Redesigning an Antibody Fv Against a SoxXA-Binding Protein

The starting design was an antibody Fv that sat across helices and loops of its target, a SoxXA-binding protein from Gammaproteobacteria, making contact mainly through the heavy chain. Nothing described here was made or assayed; structures and binding outcomes alike were computed.

Target sequence: MKKLIPIIGLSLMLTGLAQASDDALKAAYESELQETQAAVEKAASVGGEWRDIRWKKSKKKFLPNAIKAAKAGDYVKALNLLDIAKFQAIAGYKQAMAQKNAGPRF

Starting design: VH: EVQLVQSGAEVKKPGSSVKVSCKASGYTLGNDYIHWVRQAPGQGLEWIGEILTYFDYTNYNQKFKDRATLTVDKSTSTAYMELSSLRSEDTAVYYCAREKPKGKYSYGLDIWGQGTLVTVSS VL: DIQMTQSPSSVSASVGDRVTITCKASQGIDNDLAWYQQKPGKSPKLLIYAANNLQSGVPSRFSDSGSGTDFTLTISSLQPEDFATYFCQQDYDDPWTFGGGTKVEIK

Folding the sequences together gives this model.
Amino acid sequence: MKKLIPIIGLSLMLTGLAQASDDALKAAYESELQETQAAVEKAASVGGEWRDIRWKKSKKKFLPNAIKAAKAGDYVKALNLLDIAKFQAIAGYKQAMAQKNAGPRF
Amino acid sequence: EVQLVQSGAEVKKPGSSVKVSCKASGYTLGNDYIHWVRQAPGQGLEWIGEILTYFDYTNYNQKFKDRATLTVDKSTSTAYMELSSLRSEDTAVYYCAREKPKGKYSYGLDIWGQGTLVTVSS
Amino acid sequence: DIQMTQSPSSVSASVGDRVTITCKASQGIDNDLAWYQQKPGKSPKLLIYAANNLQSGVPSRFSDSGSGTDFTLTISSLQPEDFATYFCQQDYDDPWTFGGGTKVEIK
Repeated sequence: MKKLIPIIGLSLMLTGLAQASDDALKAAYESELQETQAAVEKAASVGGEWRDIRWKKSKKKFLPNAIKAAKAGDYVKALNLLDIAKFQAIAGYKQAMAQKNAGPRF
Repeated sequence: EVQLVQSGAEVKKPGSSVKVSCKASGYTLGNDYIHWVRQAPGQGLEWIGEILTYFDYTNYNQKFKDRATLTVDKSTSTAYMELSSLRSEDTAVYYCAREKPKGKYSYGLDIWGQGTLVTVSS
Repeated sequence: DIQMTQSPSSVSASVGDRVTITCKASQGIDNDLAWYQQKPGKSPKLLIYAANNLQSGVPSRFSDSGSGTDFTLTISSLQPEDFATYFCQQDYDDPWTFGGGTKVEIK
């Protein structure tokens, strides 16, 4: 049950968990960042990194913008953006490994 | 087979809103972008925006940002486009279309719905 | 916004003819260009993506050349089913923009 931000309660961020410590959110961010960066590099190594993860011309730039949000102290936003970046990195890796060549799909 | 099936044609008065549905058939909406594109009669294509279907992440053409709302109901695999404050120049066929990213560049829009005519008349 | 200028706006040609359609971007778009075919009353159909990749199921008589700002769609031997309007589209930057279309009419 940990595919999203490590606590279901963090998936309820719209409801606002109690004044949970900023330290807990920061620790979750730091852990998720490392996992996300590893997933992104793994996808890149096989040509599976999708453009919206960190390509500088993408307006989405999920990974850089997660880091920016954390620097601004918004760890909830940062964790949400990391979740998207990691999910796309994993999906892109699987897509590249399944096909080996960049061919059309049905 | 994978299809996007859209709701039927609508006739609307100026100032009203329209909500067009786009149901995925043959697959479940997942880590896809669903795009919305419109085409006025006898004219070219205009991009409205996109939604990343598993997440509530939307991105709009600035022209439509204040009037368009893209949503997804994951339980029914249905995307929606709502356009408010309708005017006569909004008369168009509205399409949903799927993008599947591949590597650094997209594959374009490889599956299109059949289109929904929205007519705005006074 | 990146402007996509197509020419010609229409062409009348016979079965077997070679037809070329040009698309010019107002700035460099690398290979982030797609081509679509649209028949009357139908939704667009993807022909070519990322500039030089033929979509599955599209006949080999369709091809693309170019990069950067200047792109050309070629139909090497026009068939009766190729009567349609053709659009280019850039997916390099937001908003995504389309060319104005080229109507191909079969004589």

Binder residues are marked HC (heavy chain) or LC (light chain), and unmarked residues belong to the target. Numbering runs sequentially along each chain rather than following an antibody scheme.

On the helices, HC Phe55 rested against Asp83, Ile84 and Phe87, while HC Tyr57 spanned Ile84, Phe62 and the loop residue Lys60. HC Tyr33 hydrogen-bonded to Asp52 and Gln88 and leaned on Lys60, which formed a salt bridge with HC Glu50. HC Asn31 touched Trp50 and Phe87, and LC Asp93 met Lys59. In CDR-H3, the backbone of HC Pro101 hydrogen-bonded to Gln95, and that of HC Gly103 to the backbone of Arg51. Each mutant was built from, and compared with, the best design so far, called the baseline.

1. When HC F55H and HC K102N were applied, predicted binding went up. HC Phe55, in CDR-H2, had pressed a nonpolar ring against charged Asp83. Histidine hydrogen-bonded to that carboxylate and kept the Ile84 contact, though it left Phe87. HC Asn102 only grazed the target, as the lysine had. The polar match with Asp83 was a plausible explanation, but neither substitution was tried alone. Both entered the baseline.

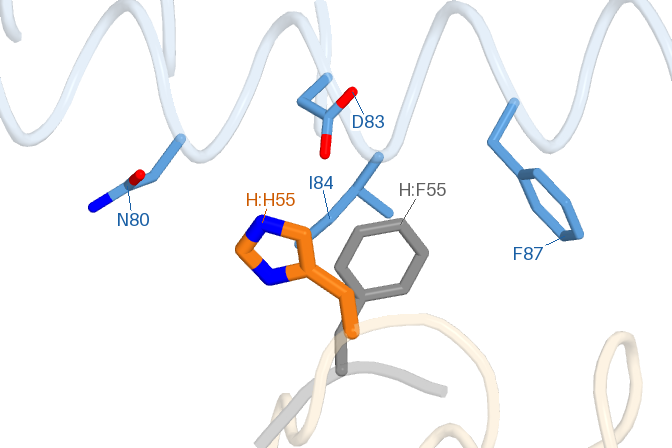
HC F55H is shown near Asp83, Ile84 and Phe87, with the old side chain gray, the new one orange and target residues blue. The close-ups each come from a single predicted structure, whose polar contacts are dashed; the discussion ignores those that don't recur across predictions.

2. For HC Y57E with LC D94E, the computed verdict was worse. HC Glu57 hydrogen-bonded to Asn80 and still touched Ile84, but lost the ring's packing against Lys60 and Phe62. LC Glu94 formed a new salt bridge with Lys60. The added polar contacts apparently did not repay the lost aromatic packing, and the baseline stood.

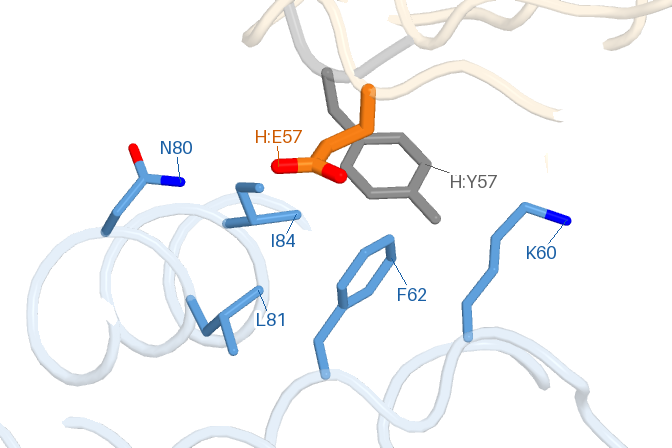
HC Y57E is shown with Lys60, Phe62, Asn80 and Ile84.

3. Against the baseline, the mutant carrying HC Y54M, HC N102K and LC D30Y ranked lower for predicted binding. HC Tyr54 had hydrogen-bonded to Asp83 and lain against Asp83 and Phe87; methionine kept only Phe87. LC Tyr30 reduced a salt bridge with Lys57 to simple packing, while HC Lys102 remained marginal. Either lost polar interaction could have mattered. None of the substitutions was kept.

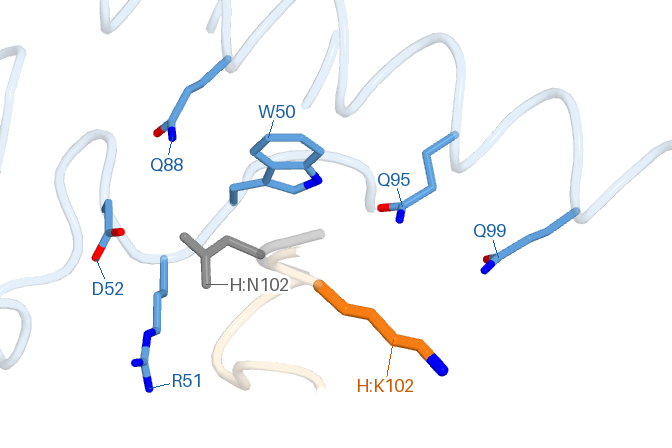
HC N102K is shown with Trp50, Arg51, Gln95 and Gln99.

4. With HC Y54F and HC S106G, the modelled grip was looser than before. Lacking the hydroxyl, HC Phe54 stayed on Phe87 but lost Asp83. HC position 106 merely brushed Arg51 either way. This again suggested a useful hydrogen bond to Asp83, although glycine might also have made CDR-H3 more flexible. The mutant was discarded.

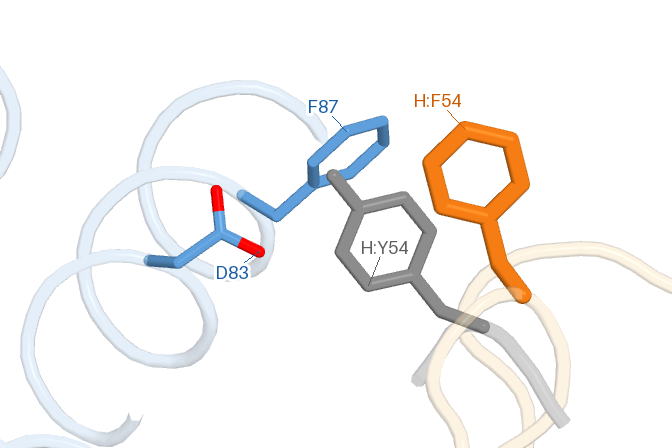
HC Y54F is shown with Asp83 and Phe87.

5. When HC Y33N and HC Y57R were introduced, predicted binding fell sharply. The mutant could not be placed reliably on the target, so its contacts were unknown. Both tyrosines had lain against Lys60, and HC Tyr33 had bonded to Asp52 and Gln88. Asparagine was perhaps too short to do the same, and arginine may have been repelled by Lys60. Neither was retained.

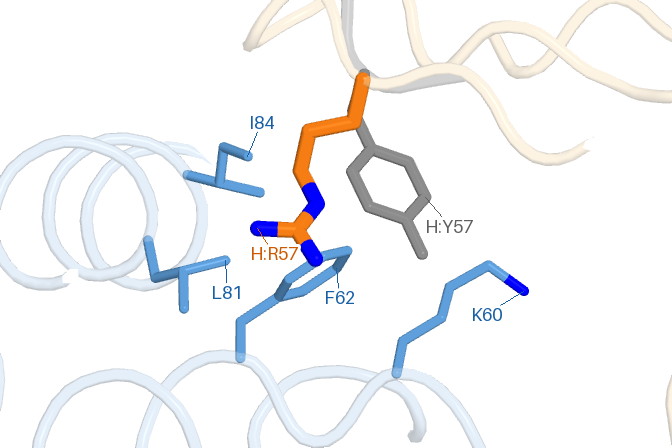
HC Y57R is shown with Lys60, Phe62 and Ile84, the mutant being superimposed on the earlier design's pose.

6. For HC Y57F, HC G103P and HC S106R, the prediction was essentially no difference. HC Phe57 kept Lys60 and Phe62 but released Ile84. HC Pro103, which has no amide hydrogen, lost the backbone bond to Arg51 and settled along the stretch from Gly47 to Trp50. HC Arg106 brought a positive charge near Arg51. Gains and losses may have cancelled, and the baseline was unchanged.

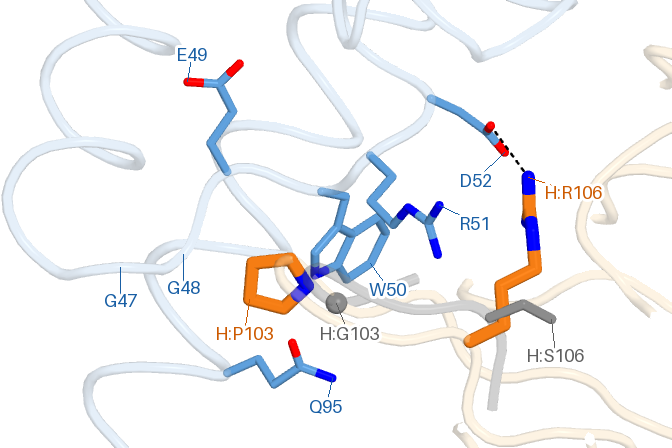
HC G103P and HC S106R are shown with the target segment from Gly47 to Asp52.

7. Compared with the baseline, the mutant bearing HC Y57F, HC Y107R and LC D32E ranked higher for predicted binding. HC Phe57 again lay against Lys60 and Phe62, LC Glu32 preserved the aspartate's salt bridge with Arg51, and HC position 107 made no lasting contact before or after. These contacts did not explain the gain. All three substitutions were carried forward.

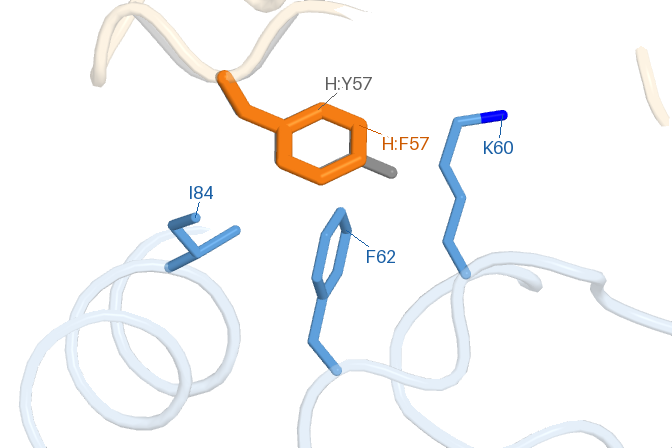
HC Y57F is shown with Lys60, Phe62 and Ile84.

8. HC Y54R with HC F57Y gave a looser predicted hold. The restored HC Tyr57 touched the same residues as the phenylalanine. HC Arg54 reached Phe87 but, despite its complementary charge, did not engage Asp83. Loss of that hydrogen bond was the likelier cause, as it had also accompanied methionine and phenylalanine here. The baseline stood.

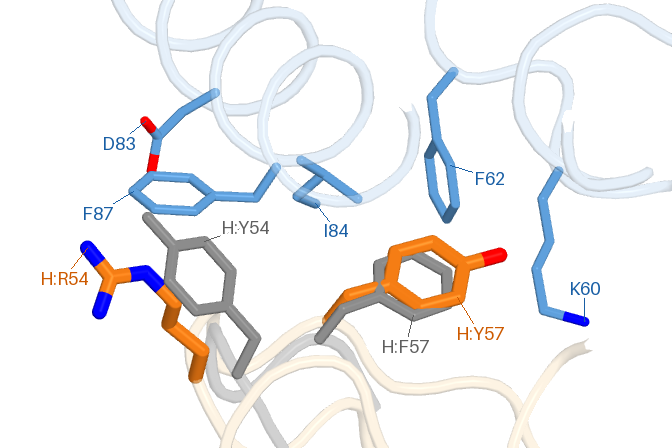
HC F57Y and HC Y54R are shown with Lys60, Phe62, Asp83 and Phe87.

9. When HC Y33V and HC G103H were applied, computed binding went down. HC His103 preserved the backbone bond to Arg51, but the small HC Val33 maintained none of the tyrosine's contacts. HC Tyr54 switched its hydrogen bond from Asp83 to Gln88, suggesting that the interface had rearranged around the vacancy. Both substitutions were dropped.

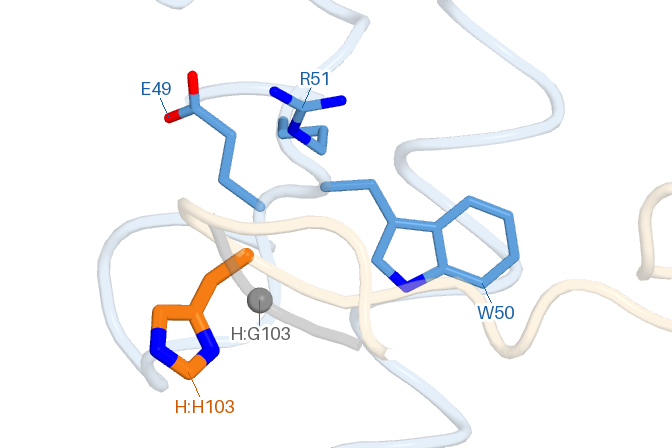
HC G103H is shown with Glu49, Trp50 and Arg51.

10. For HC Y33H with LC E32W, the predicted result was worse. HC His33 only skimmed Asp52 and Gln88, so a shorter ring seemed unable to replace tyrosine's hydrogen bonding. LC Trp32 lay against Arg51 and Trp55 at the cost of the salt bridge to Arg51. The links from HC Tyr54 to Asp83 and from LC Asp30 to Lys57 also disappeared. The mutant was set aside.

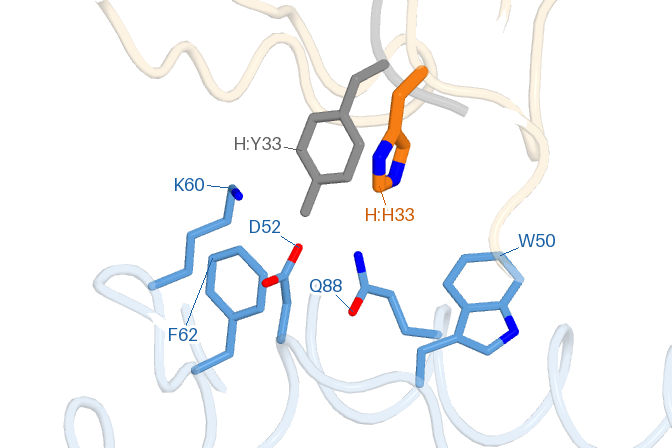
HC Y33H is shown with Asp52, Lys60 and Gln88.

11. Relative to the baseline, the mutant with HC P101R and LC D93Q ranked far lower for predicted binding. HC Arg101 kept proline's contacts with Trp50 and Gln95 and gained a salt bridge with Asp52, but sat close to the positive Arg51 and Lys60. LC Gln93 lost touch with Lys59. Repulsion, lost proline rigidity and the missing light-chain contact could all have contributed. Neither substitution was kept.

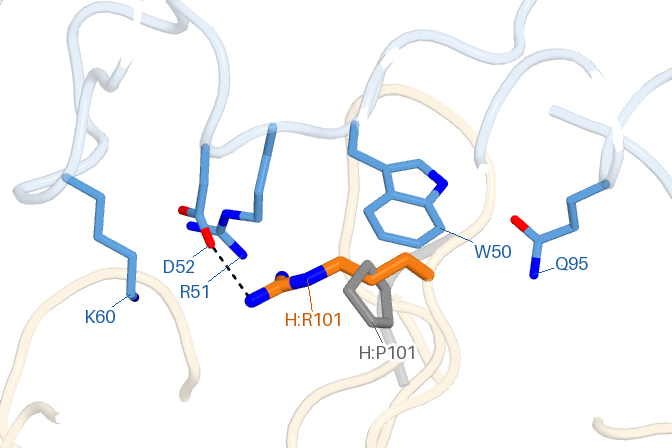
HC P101R is shown with Trp50, Arg51, Asp52, Lys60 and Gln95.

12. With HC K104R and HC S106N, the modelled grip was tighter than before. Both original residues had only grazed the target. HC Arg104 made a backbone hydrogen bond to Arg51 and rested on Trp55, whose aromatic ring can suit a flat guanidinium group. HC Asn106 packed against Arg51 without adding charge. CDR-H3 appeared to fit the target loop more closely, and the pair joined the baseline.

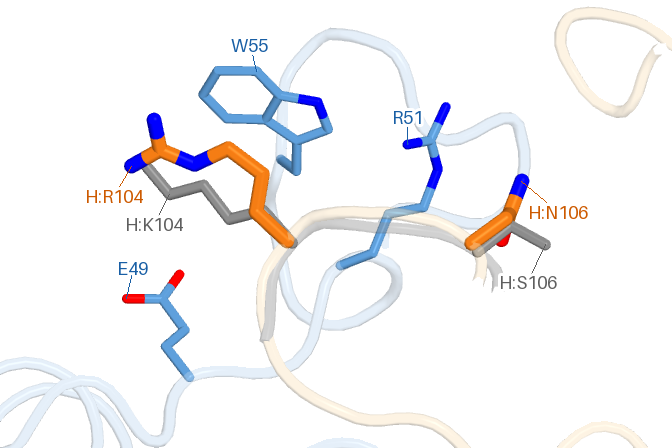
HC K104R and HC S106N are shown with Glu49, Arg51 and Trp55.

13. When HC N31W and HC G103E were introduced, predicted binding dropped steeply. HC Trp31 touched Phe87, as asparagine had. HC Glu103 made only glancing contacts, including one with the like-charged Glu49, and lost the backbone bond to Arg51. HC Arg104 lost its own bond to Arg51, and HC Asn102 left Gln95. CDR-H3 had probably been unseated, though the bulky tryptophan could not be cleared of blame. The baseline stood.

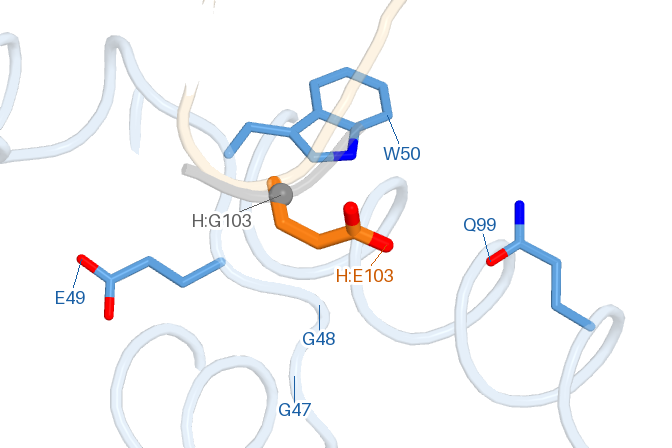
HC G103E is shown with Gly47, Gly48, Glu49, Trp50 and Gln99.

14. For HC N59R, HC G103K and LC Y92L, the computed call was worse. Where asparagine had scarcely reached Lys60, HC Arg59 pressed against Lys59 and Lys60, with its charge near the latter. HC Lys103 kept the backbone bond to Arg51, although HC Asn102 shifted from Gln95 to Arg51. LC Leu92 remained peripheral. Repulsion from Lys60 was one plausible cause, and the mutant was rejected.

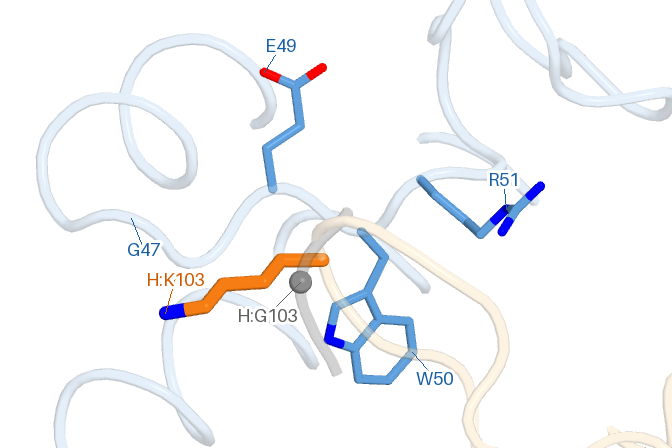
HC G103K is shown with Gly47, Glu49, Trp50 and Arg51.

15. Set against the baseline, the mutant carrying HC P101R, HC R104H and LC Y92H ranked far lower for predicted binding. HC His104 retained the contacts with Arg51 and Trp55, and LC His92 hardly met the target. HC Arg101 again placed its charge beside Arg51. Both mutants containing HC P101R fared very poorly, which implicated it without isolating it. These substitutions were not adopted.

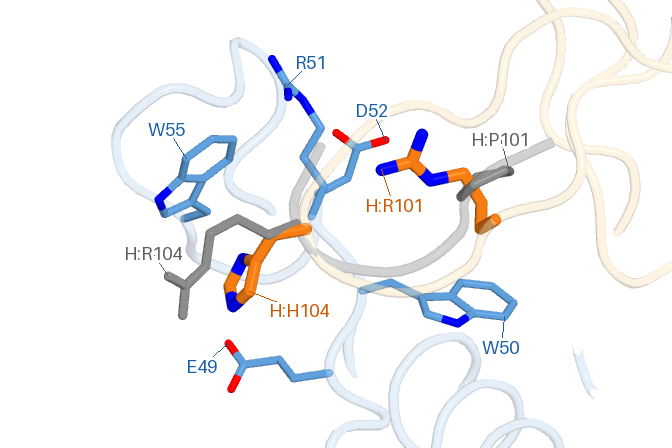
HC P101R and HC R104H are shown with Trp50, Arg51, Asp52 and Trp55.

The best design overall was mutant 12, which combined HC F55H, HC Y57F, HC K102N, HC K104R, HC S106N, HC Y107R and LC D32E. It was predicted to bind far better than the starting design, with a confidently modelled interface.

Final design: VH: EVQLVQSGAEVKKPGSSVKVSCKASGYTLGNDYIHWVRQAPGQGLEWIGEILTYHDFTNYNQKFKDRATLTVDKSTSTAYMELSSLRSEDTAVYYCAREKPNGRYNRGLDIWGQGTLVTVSS VL: DIQMTQSPSSVSASVGDRVTITCKASQGIDNELAWYQQKPGKSPKLLIYAANNLQSGVPSRFSDSGSGTDFTLTISSLQPEDFATYFCQQDYDDPWTFGGGTKVEIK

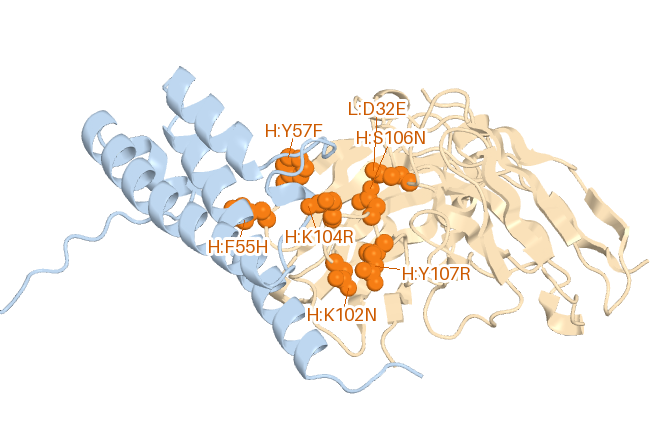
The final complex is shown with the target pale blue, the binder pale orange and side chains that differ from the start as orange spheres.

On the helical side of this target, the predictions favored aromatic residues with well-placed polar groups: HC Tyr33 bridging Gln88 and the loop's Asp52, HC Tyr54 bonding to Asp83, and phenylalanine or tyrosine at HC 57 against Lys60 and Phe62. HC His55 rested on Ile84, although its Asp83 bond was absent from the final model. Along the target loop, they favored a close-fitting CDR-H3, with backbone hydrogen bonds from HC Pro101, HC Gly103 and HC Arg104, and neutral HC Asn106 against Arg51. Acidic residues complemented the loop's positive charges, pairing HC Glu50 with Lys60, LC Asp30 with Lys57, LC Glu32 with Arg51 and LC Asp93 with Lys59. With the caution that substitutions always came in groups, the predictions argued against replacing HC Tyr33 or HC Tyr54, placing charge at HC 57 or HC 103, trading light-chain salt bridges for aromatic bulk, and putting arginine at HC 59 or HC 101 beside the target's basic residues.